Student: Which surface of the target does this nanobody cover? The target is a DUF2087 domain-containing protein from Bacillaceae.

Target sequence: MTNPQDEIKGFFNEKGQLKSWPAKRSKKLIAVNFLAGKFAEGRTYSEKEVNAILDEWHLFGDSALLRRELFENKWLDRTLDGSQYWKKGSNV

Starting nanobody: QVQLQESGGGLVQAGGSLRLSCVASGRDFSDNIMVWFRQAPGKERKFVAAIYEGATLYAESVKGRFTISRDNAKNTVHLQMNSLKPEDTAVYYCHSVDPSTRVEYWGKGTQVTVSS

In silico complex, binder last:
């Protein structure tokens, strides 16, 4: 049964930016998937570039949290020193 | 062969309704994040709605007018679109992501045209 409150809650504003970090894990995974889609495959990003993309697409000022979530959920990979990030390939 | 196939698009007057369907074949998608995106002419592909494990998220521009739902027994996801506006005109794409493997699939899209 679809909860009507879930249909009324907009986690994204009119510009497509994530308004808040969801509390429920399943919604966190949706949000992380959405943010991962802002990164191109086959490109390398500095941490500053990752933060800039995340800052464009969320409104609560915590790019470090979102960067960590993308890494821990295996959407991004990085060098040990964190100087370069890239979109991780899928497991087929 | 894994495929996502959208249907239910068409031409509709402003204020009208359409129901889009996305039928998956070749594997069970019950454990995947299922997403609708749309792409208006000359614009970037934009998020519309997503569903995973009963949780839903919507873009603000469609909140209250569109409803995403899924029928896992039929391996199908739906987008009920009510109170359609000309700005909803776009190609609507079904997208699937396995959050554990990150394997993604895209459908070919279905055209929705809302006339004023």
């Amino acid at each position: 049964m679809t909860n009507p409150q879930d249909e009324i809650k907009g986690f994204f504003n009119e510009k497509g930016q994530l308004k808040s970090w969801p509390a429920k894990r399943s919604k966190k995974l949706i949000a992380v998937n959405f943010l991962a889609g802002k990164f191109a495959e086959g490109r390398t990003y500095s941490e500053k570039e990752v933060n800039a993309i995340l800052d464009e697409w969320h409104l609560f000022g915590d790019s470090a949290l979102l960067r960590r979530e993308l890494f821990e959920n295996k959407w991004l990979d990085r060098t040990l020193d964190g100087s370069q990030y890239w979109k991780k390939g899928s497991n087929v | 062969q894994v495929q996502l196939q959208e249907s239910g698009g068409g031409l509709v007057q402003a204020g009208g309704s359409l129901r889009l369907s996305c039928v998956a074949s070749g594997r069970d998608f019950s454990d995947n994040i299922m997403v609708w995106f749309r792409q208006a002419p000359g614009k970037e592909r934009k998020f519309v709605a997503a569903i995973y494990e009963g949780a839903t998220l919507y873009a603000e521009s469609v909140k209250g007018r569109f409803t995403i739902s899924r029928d896992n027994a039929k391996n199908t996801v739906h987008l009920q679109m009510n109170s359609l506006k000309p700005e909803d005109t776009a190609v609507y794409y079904c997208h699937s992501v396995d959050p554990s493997t990150r394997v993604e699939y895209w459908g070919k899209g279905t055209q929705v045209t809302v006339s004023s």

Tutor: It covers a helical face around the target's Ile30, the loop bearing Phe11 and Phe12, and a patch formed by Lys74, Trp75 and the C-terminal tail. Numbering is sequential along each chain, with no antibody scheme. All structures and binding outcomes here are computed predictions, not measurements. Each design changes the template, meaning the best binder so far.

Student: In the binder's CDR2, Leu57 rests on the target's Phe11, Phe12 and Ile30. Does Leu57→Phe improve binding?

Tutor: No, predicted binding is worse, and the model cannot place the binder reliably. The site is hydrophobic, but a rigid ring may fit it poorly.

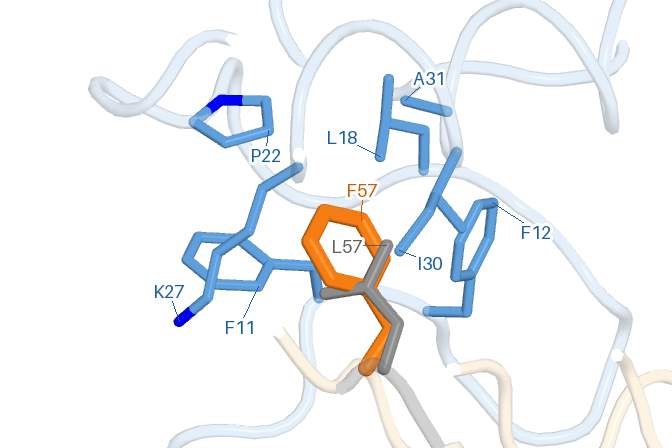
Leu57→Phe near the target's Phe11, Phe12 and Ile30, with the old side chain gray, the new one orange and target residues blue. In every panel, a dashed line is a polar contact in that particular model; the discussion ignores those that don't recur across predictions.

Student: Ala55, also in CDR2, touches the target's Lys27. How would Ala55→Pro fare?

Tutor: Likely worse than the template, with no dependable placement. Proline restricts the backbone and removes its amide hydrogen, which could distort this turn.

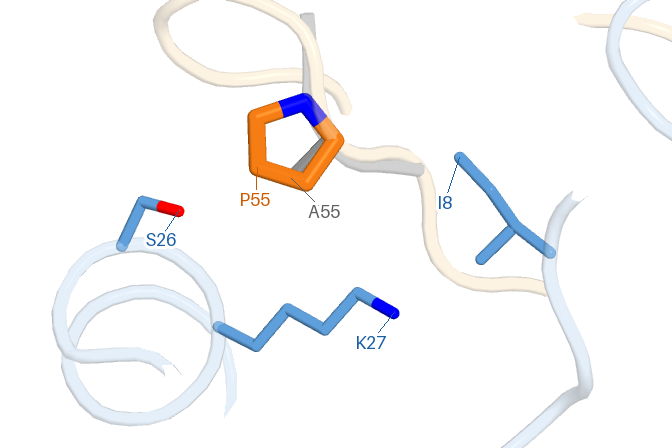
Ala55→Pro near the target's Ser26 and Lys27.

Student: CDR3's Val97 lies against the target's Asn33 and Trp75. Would you keep Val97→Asn?

Tutor: Drop it; predicted binding suffers and the docking becomes uncertain. A polar amide is probably a poor substitute for valine against the tryptophan ring.

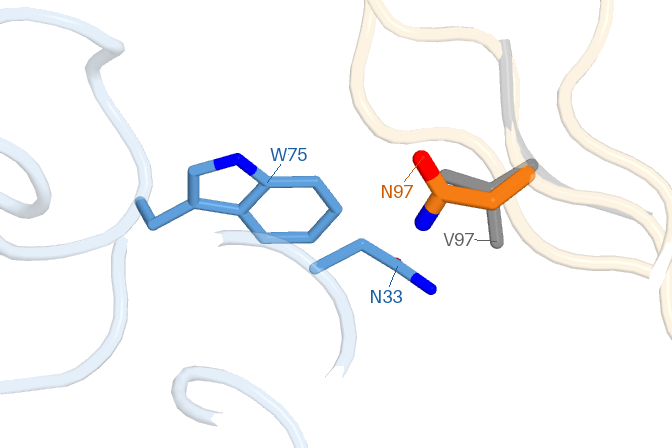
Val97→Asn laid onto the template's pose, beside the target's Asn33 and Trp75.

Student: CDR3's Arg102 hydrogen-bonds to the target backbone at Lys74 and Gly89 and contacts Lys74, Trp75, Lys88 and Ser90, though Lys88 shares its charge. Is Arg102→Leu a better binder?

Tutor: It is predicted to be poorer, and no clear binding mode emerges. Leucine's side chain cannot donate hydrogen bonds, a loss that presumably outweighs any relief from charge repulsion.

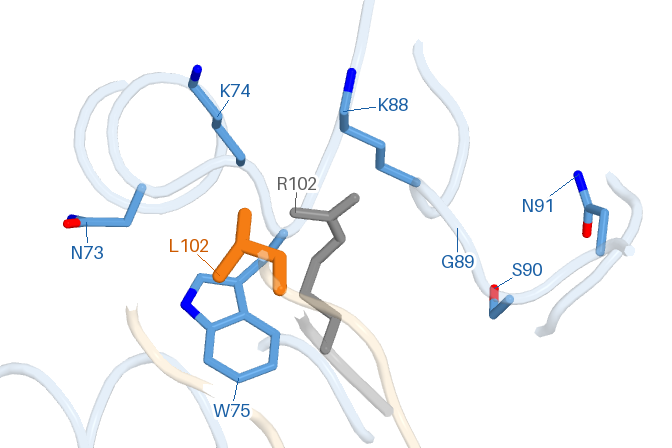
Arg102→Leu near the target's Lys74, Trp75, Lys88 and Gly89.

Student: Back at Ala55, next to the target's Lys27, is complex formation favoured by Ala55→Trp?

Tutor: It is strongly disfavoured in the prediction, and the binder's position is unresolved. Tryptophan may simply be too large for this turn.

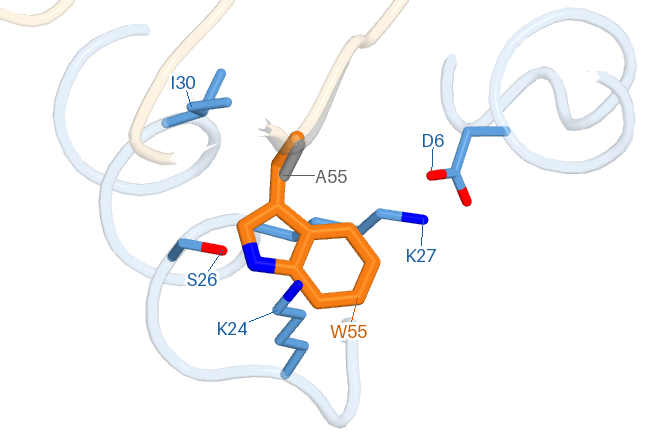
Ala55→Trp laid onto the template's pose, near the target's Lys24, Ser26 and Lys27.

Student: Does Val97→Ile + Arg102→Tyr help? The valine meets the target's Asn33 and Trp75, and the arginine bonds to its backbone.

Tutor: No, modelled binding is weaker, without a trustworthy arrangement. Losing arginine's bonds is a plausible cause, but the pair cannot separate that from isoleucine's extra bulk.

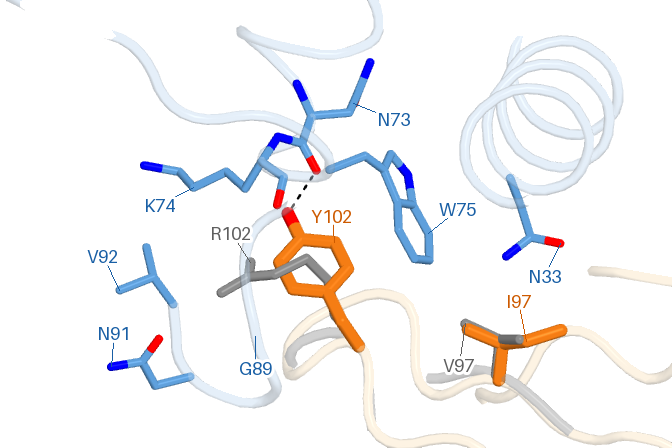
Val97→Ile + Arg102→Tyr near the target's Asn33, Lys74 and Trp75.

Student: How would Arg102→Tyr fare alone, at that same site by the target's Lys74 and Gly89?

Tutor: Likely worse than the template, again with uncertain docking. Tyrosine is enough to do harm, perhaps because one hydroxyl cannot replace arginine's several donors. Isoleucine's own effect remains unknown.

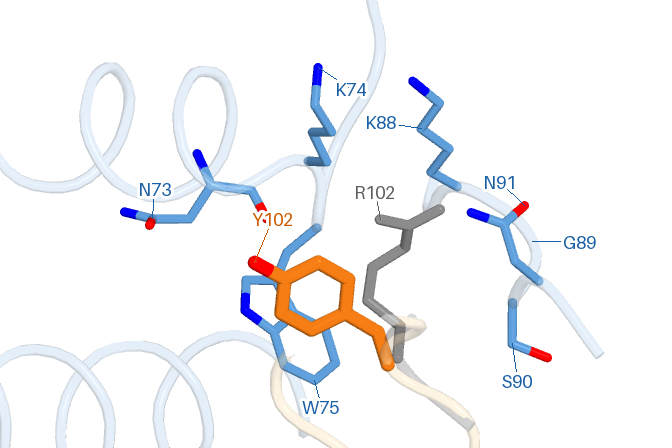
Arg102→Tyr laid onto the template's pose, near the target's Lys74, Trp75 and Gly89.

Student: CDR1's Val35 grazes the target's Asn33, while CDR2's Tyr52 lies on Ser26, Leu29 and Ile30. Keep or drop Val35→Thr + Tyr52→Phe?

Tutor: Keep it; predicted binding improves, and this becomes the template. Both positions retain their partners, while the binder's Glu60 loses contact with the target's Glu14. Phenylalanine may suit the largely nonpolar patch, or threonine its polar neighbour, but neither can be credited separately.

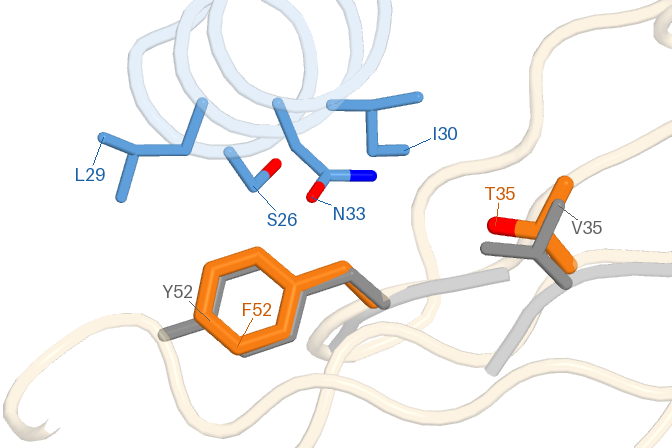
Val35→Thr + Tyr52→Phe beside the target's Ser26, Leu29, Ile30 and Asn33.

Student: Arg102 still bonds to the target's Lys74 and Gly89. Is Arg102→Leu better than this new template?

Tutor: No, it is predicted to be far poorer, with no settled placement. The same change hurts in two backgrounds, strengthening the inference that those bonds anchor CDR3.

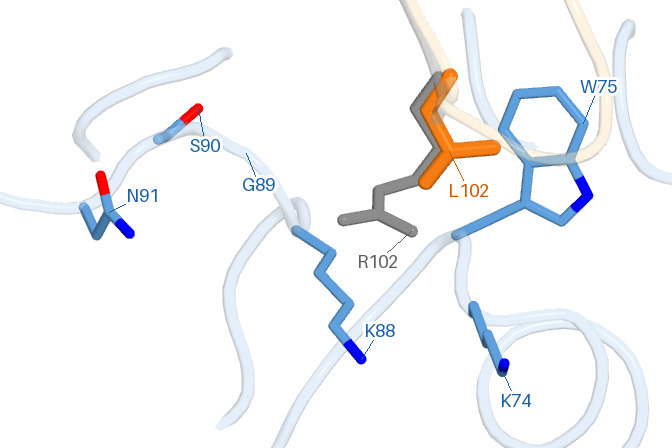
Arg102→Leu near the target's Lys74, Trp75, Gly89 and Ser90.

Student: CDR2's Tyr58 only brushes the target's Gly10, Phe11 and Phe12. Is complex formation favoured by Tyr58→Met?

Tutor: Favoured, the model predicts, so Met58 joins the template. It merely skims Phe12. Elsewhere, the binder's Ala55, Glu60 and Lys63 gain contacts with the target's Ser26, Glu14 and Gly10, respectively. The binder's Ile33 loses Leu29, Val97 loses Asn33, and Glu60 loses a backbone hydrogen bond to Phe12. These mixed shifts don't clearly explain the gain.

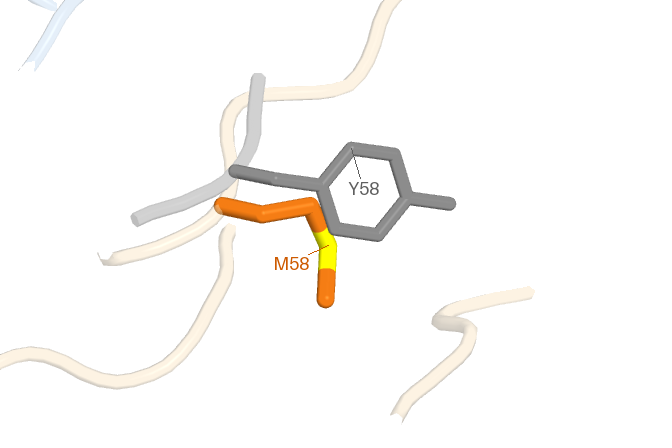
Tyr58→Met, with no target residue close enough to be drawn.

Student: Leu57 now touches the target's Phe11, Phe12, Lys27 and Ile30. Does Leu57→Met strengthen binding?

Tutor: Yes, predicted binding goes up, and Met57 is carried forward. It keeps the same partners, while the binder's Ala55 loses the target's Ser26. A flexible, unbranched chain probably adapts to this hydrophobic site better than leucine or the stiff phenylalanine ring.

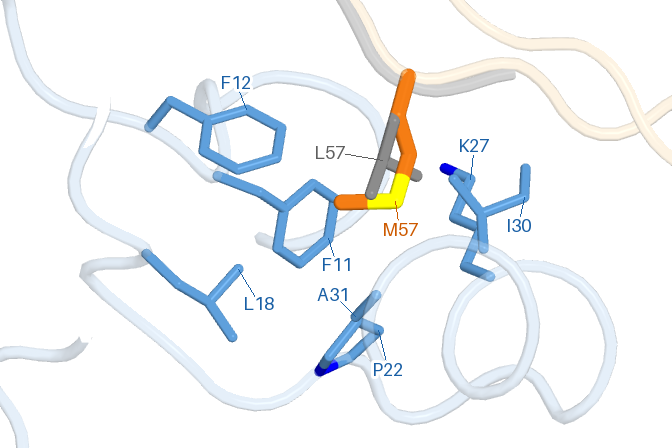
Leu57→Met among the target's Phe11, Phe12, Lys27 and Ile30.

Student: CDR1's Ile33 sits against the target's Leu29, Ile30 and Asn33. How would Ile33→Leu compare?

Tutor: Likely far worse than the template, and the docking is no longer reliable. The two residues are isomers, so shape is the probable issue: isoleucine branches nearer the backbone, which may fit this helix face better.

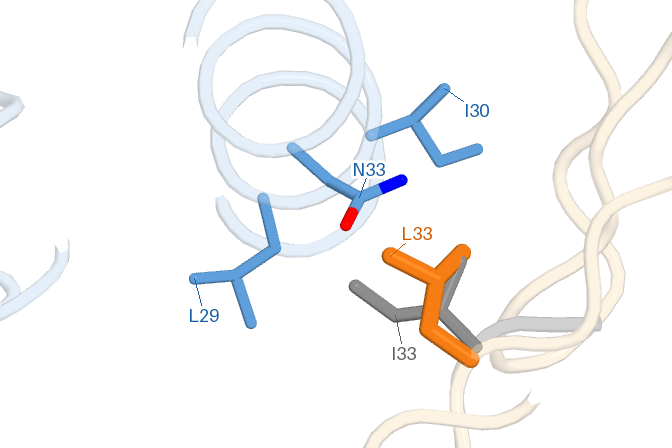
Ile33→Leu beside the target's Leu29, Ile30 and Asn33.

Student: Met58 makes just a glancing contact with the target's Phe12. Would you keep Met58→Phe?

Tutor: Either way; predicted binding hardly shifts, and the template retains methionine. Phenylalanine makes the same faint contact. So an aromatic ring is tolerated here, and is unlikely by itself to have been tyrosine's drawback.

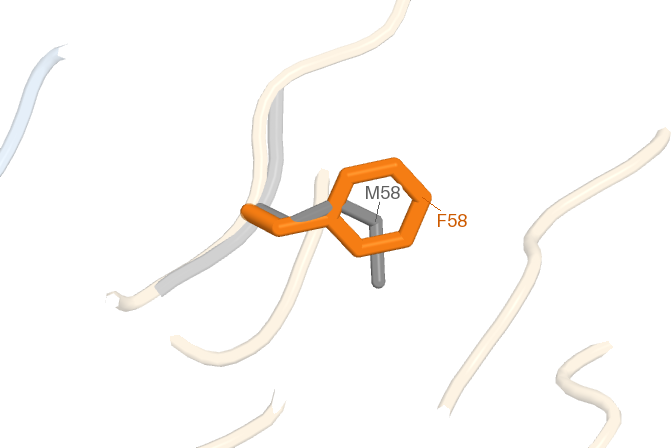
Met58→Phe, with no target residue near enough to be shown.

Student: Is Met58→Trp + Arg102→His a better binder? It replaces that light contact with the target's Phe12 and the bonds to Lys74 and Gly89.

Tutor: No, it is predicted to be much poorer. Trp58 grazes the target's Phe11 and Phe12. His102 still touches Lys74 and Trp75, but its hydrogen bonds are to Asn73's backbone and, through its own backbone, to Ser90. The binder's Glu60 trades Glu14 for a backbone bond to Phe12 and a salt bridge to Lys19, while Lys63 loses Gly10. The shorter histidine is a plausible culprit, given the other arginine replacements, but tryptophan may contribute.

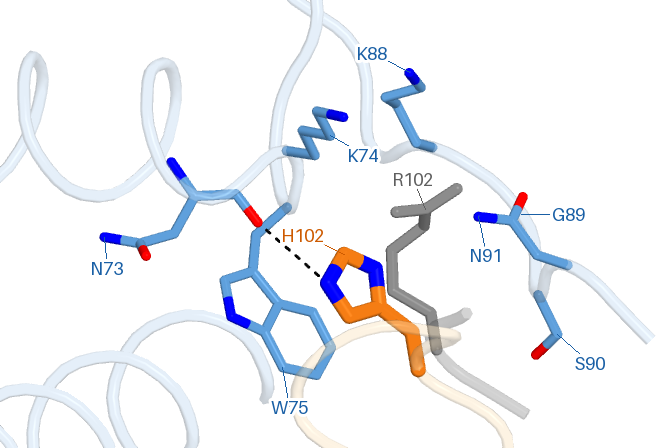
Arg102→His near the target's Asn73, Lys74, Trp75 and Ser90.

Student: CDR2's Glu53 forms a salt bridge with the target's Arg25. Is complex formation favoured by Glu53→Tyr?

Tutor: It is heavily disfavoured in the model. Tyrosine finds no lasting partner. The binder's Lys46, Met58 and Glu60 gain hydrogen bonds to the target backbone at Glu14, Phe11 and Gly10, respectively, while Glu60, Lys63 and Arg102 each lose a contact. The new bonds apparently cannot make up for the missing charge pair.

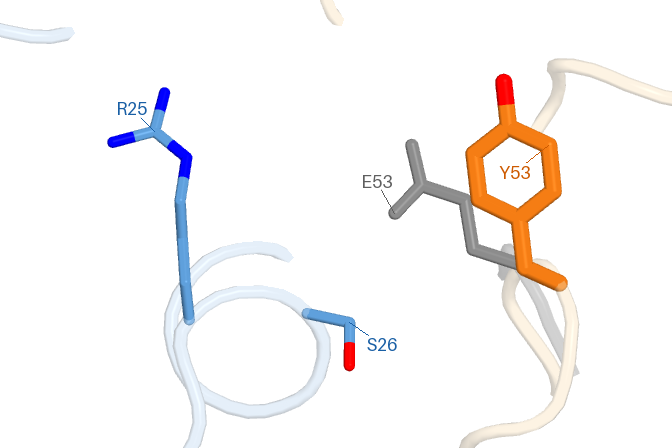
Glu53→Tyr near the target's Arg25 and Ser26.

Student: CDR2's Ala50 touches the target's Ile30. Does Ala50→Arg improve binding?

Tutor: No, predicted binding falls sharply, with no credible placement. A long, charged side chain probably has neither room nor a partner against this hydrophobic residue.

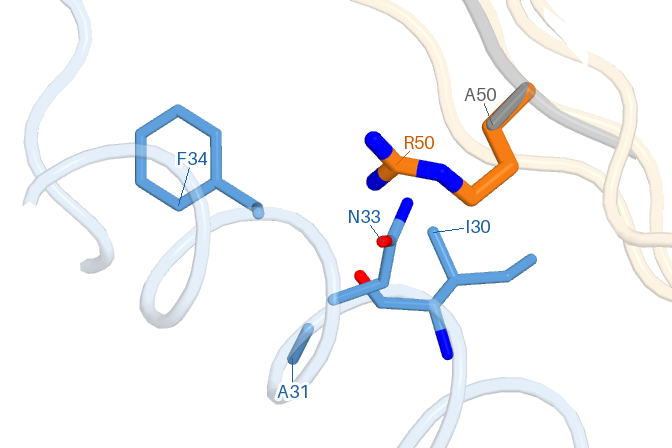
Ala50→Arg laid onto the template's pose, near the target's Ile30, Ala31, Asn33 and Phe34.

Student: How would Ala50→Tyr + Pro99→Arg fare? The alanine meets the target's Ile30, and the CDR3 proline lightly touches Asn73 and Trp75.

Tutor: Likely far worse than the template, and the complex is poorly defined. Tyrosine could crowd Ile30, while arginine could loosen CDR3 and bring positive charge near the target's Lys74. Their effects cannot be separated.

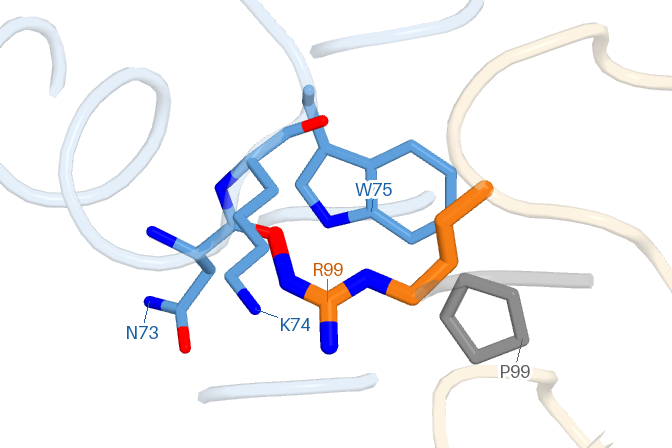
Pro99→Arg near the target's Asn73, Lys74 and Trp75.

Student: Which design comes out best overall?

Tutor: The one carrying Val35→Thr + Tyr52→Phe + Leu57→Met + Tyr58→Met. It is predicted to bind far better than the starting nanobody, with a confidently modelled interface.

Its sequence: QVQLQESGGGLVQAGGSLRLSCVASGRDFSDNIMTWFRQAPGKERKFVAAIFEGATMMAESVKGRFTISRDNAKNTVHLQMNSLKPEDTAVYYCHSVDPSTRVEYWGKGTQVTVSS

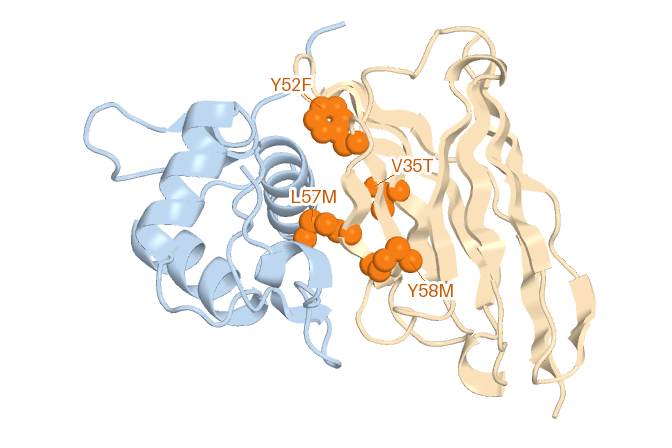
The whole final complex, with the target pale blue, the binder pale orange and side chains that differ from the start as orange spheres.

Student: So what does this target want from a binder?

Tutor: The predictions favor a closely fitted hydrophobic centre. Around the target's Ile30, that means the binder's branched Ile33, small Ala50, aromatic Phe52 and flexible Met57, which also reaches Phe11 and Phe12. Phe52 arrived together with Thr35, so their support is shared. The binder's framework Phe47 covers the target's Phe12 and Phe34, though no design varies it.

Around that centre, they favor an acidic Glu53 facing the target's Arg25, a compact Ala55 by Lys27, a nonpolar Val97 on Trp75, and Arg102 bonding to the backbone of Lys74 and Gly89. Binder position 58 is peripheral and takes methionine or phenylalanine about equally well.

They argue against bulky residues at binder positions 50 and 55, proline at 55, phenylalanine at 57, asparagine at 97, and giving up Glu53 or Arg102. Even the seemingly mild Ile33→Leu is best avoided, since shape appears to matter here as much as hydrophobicity.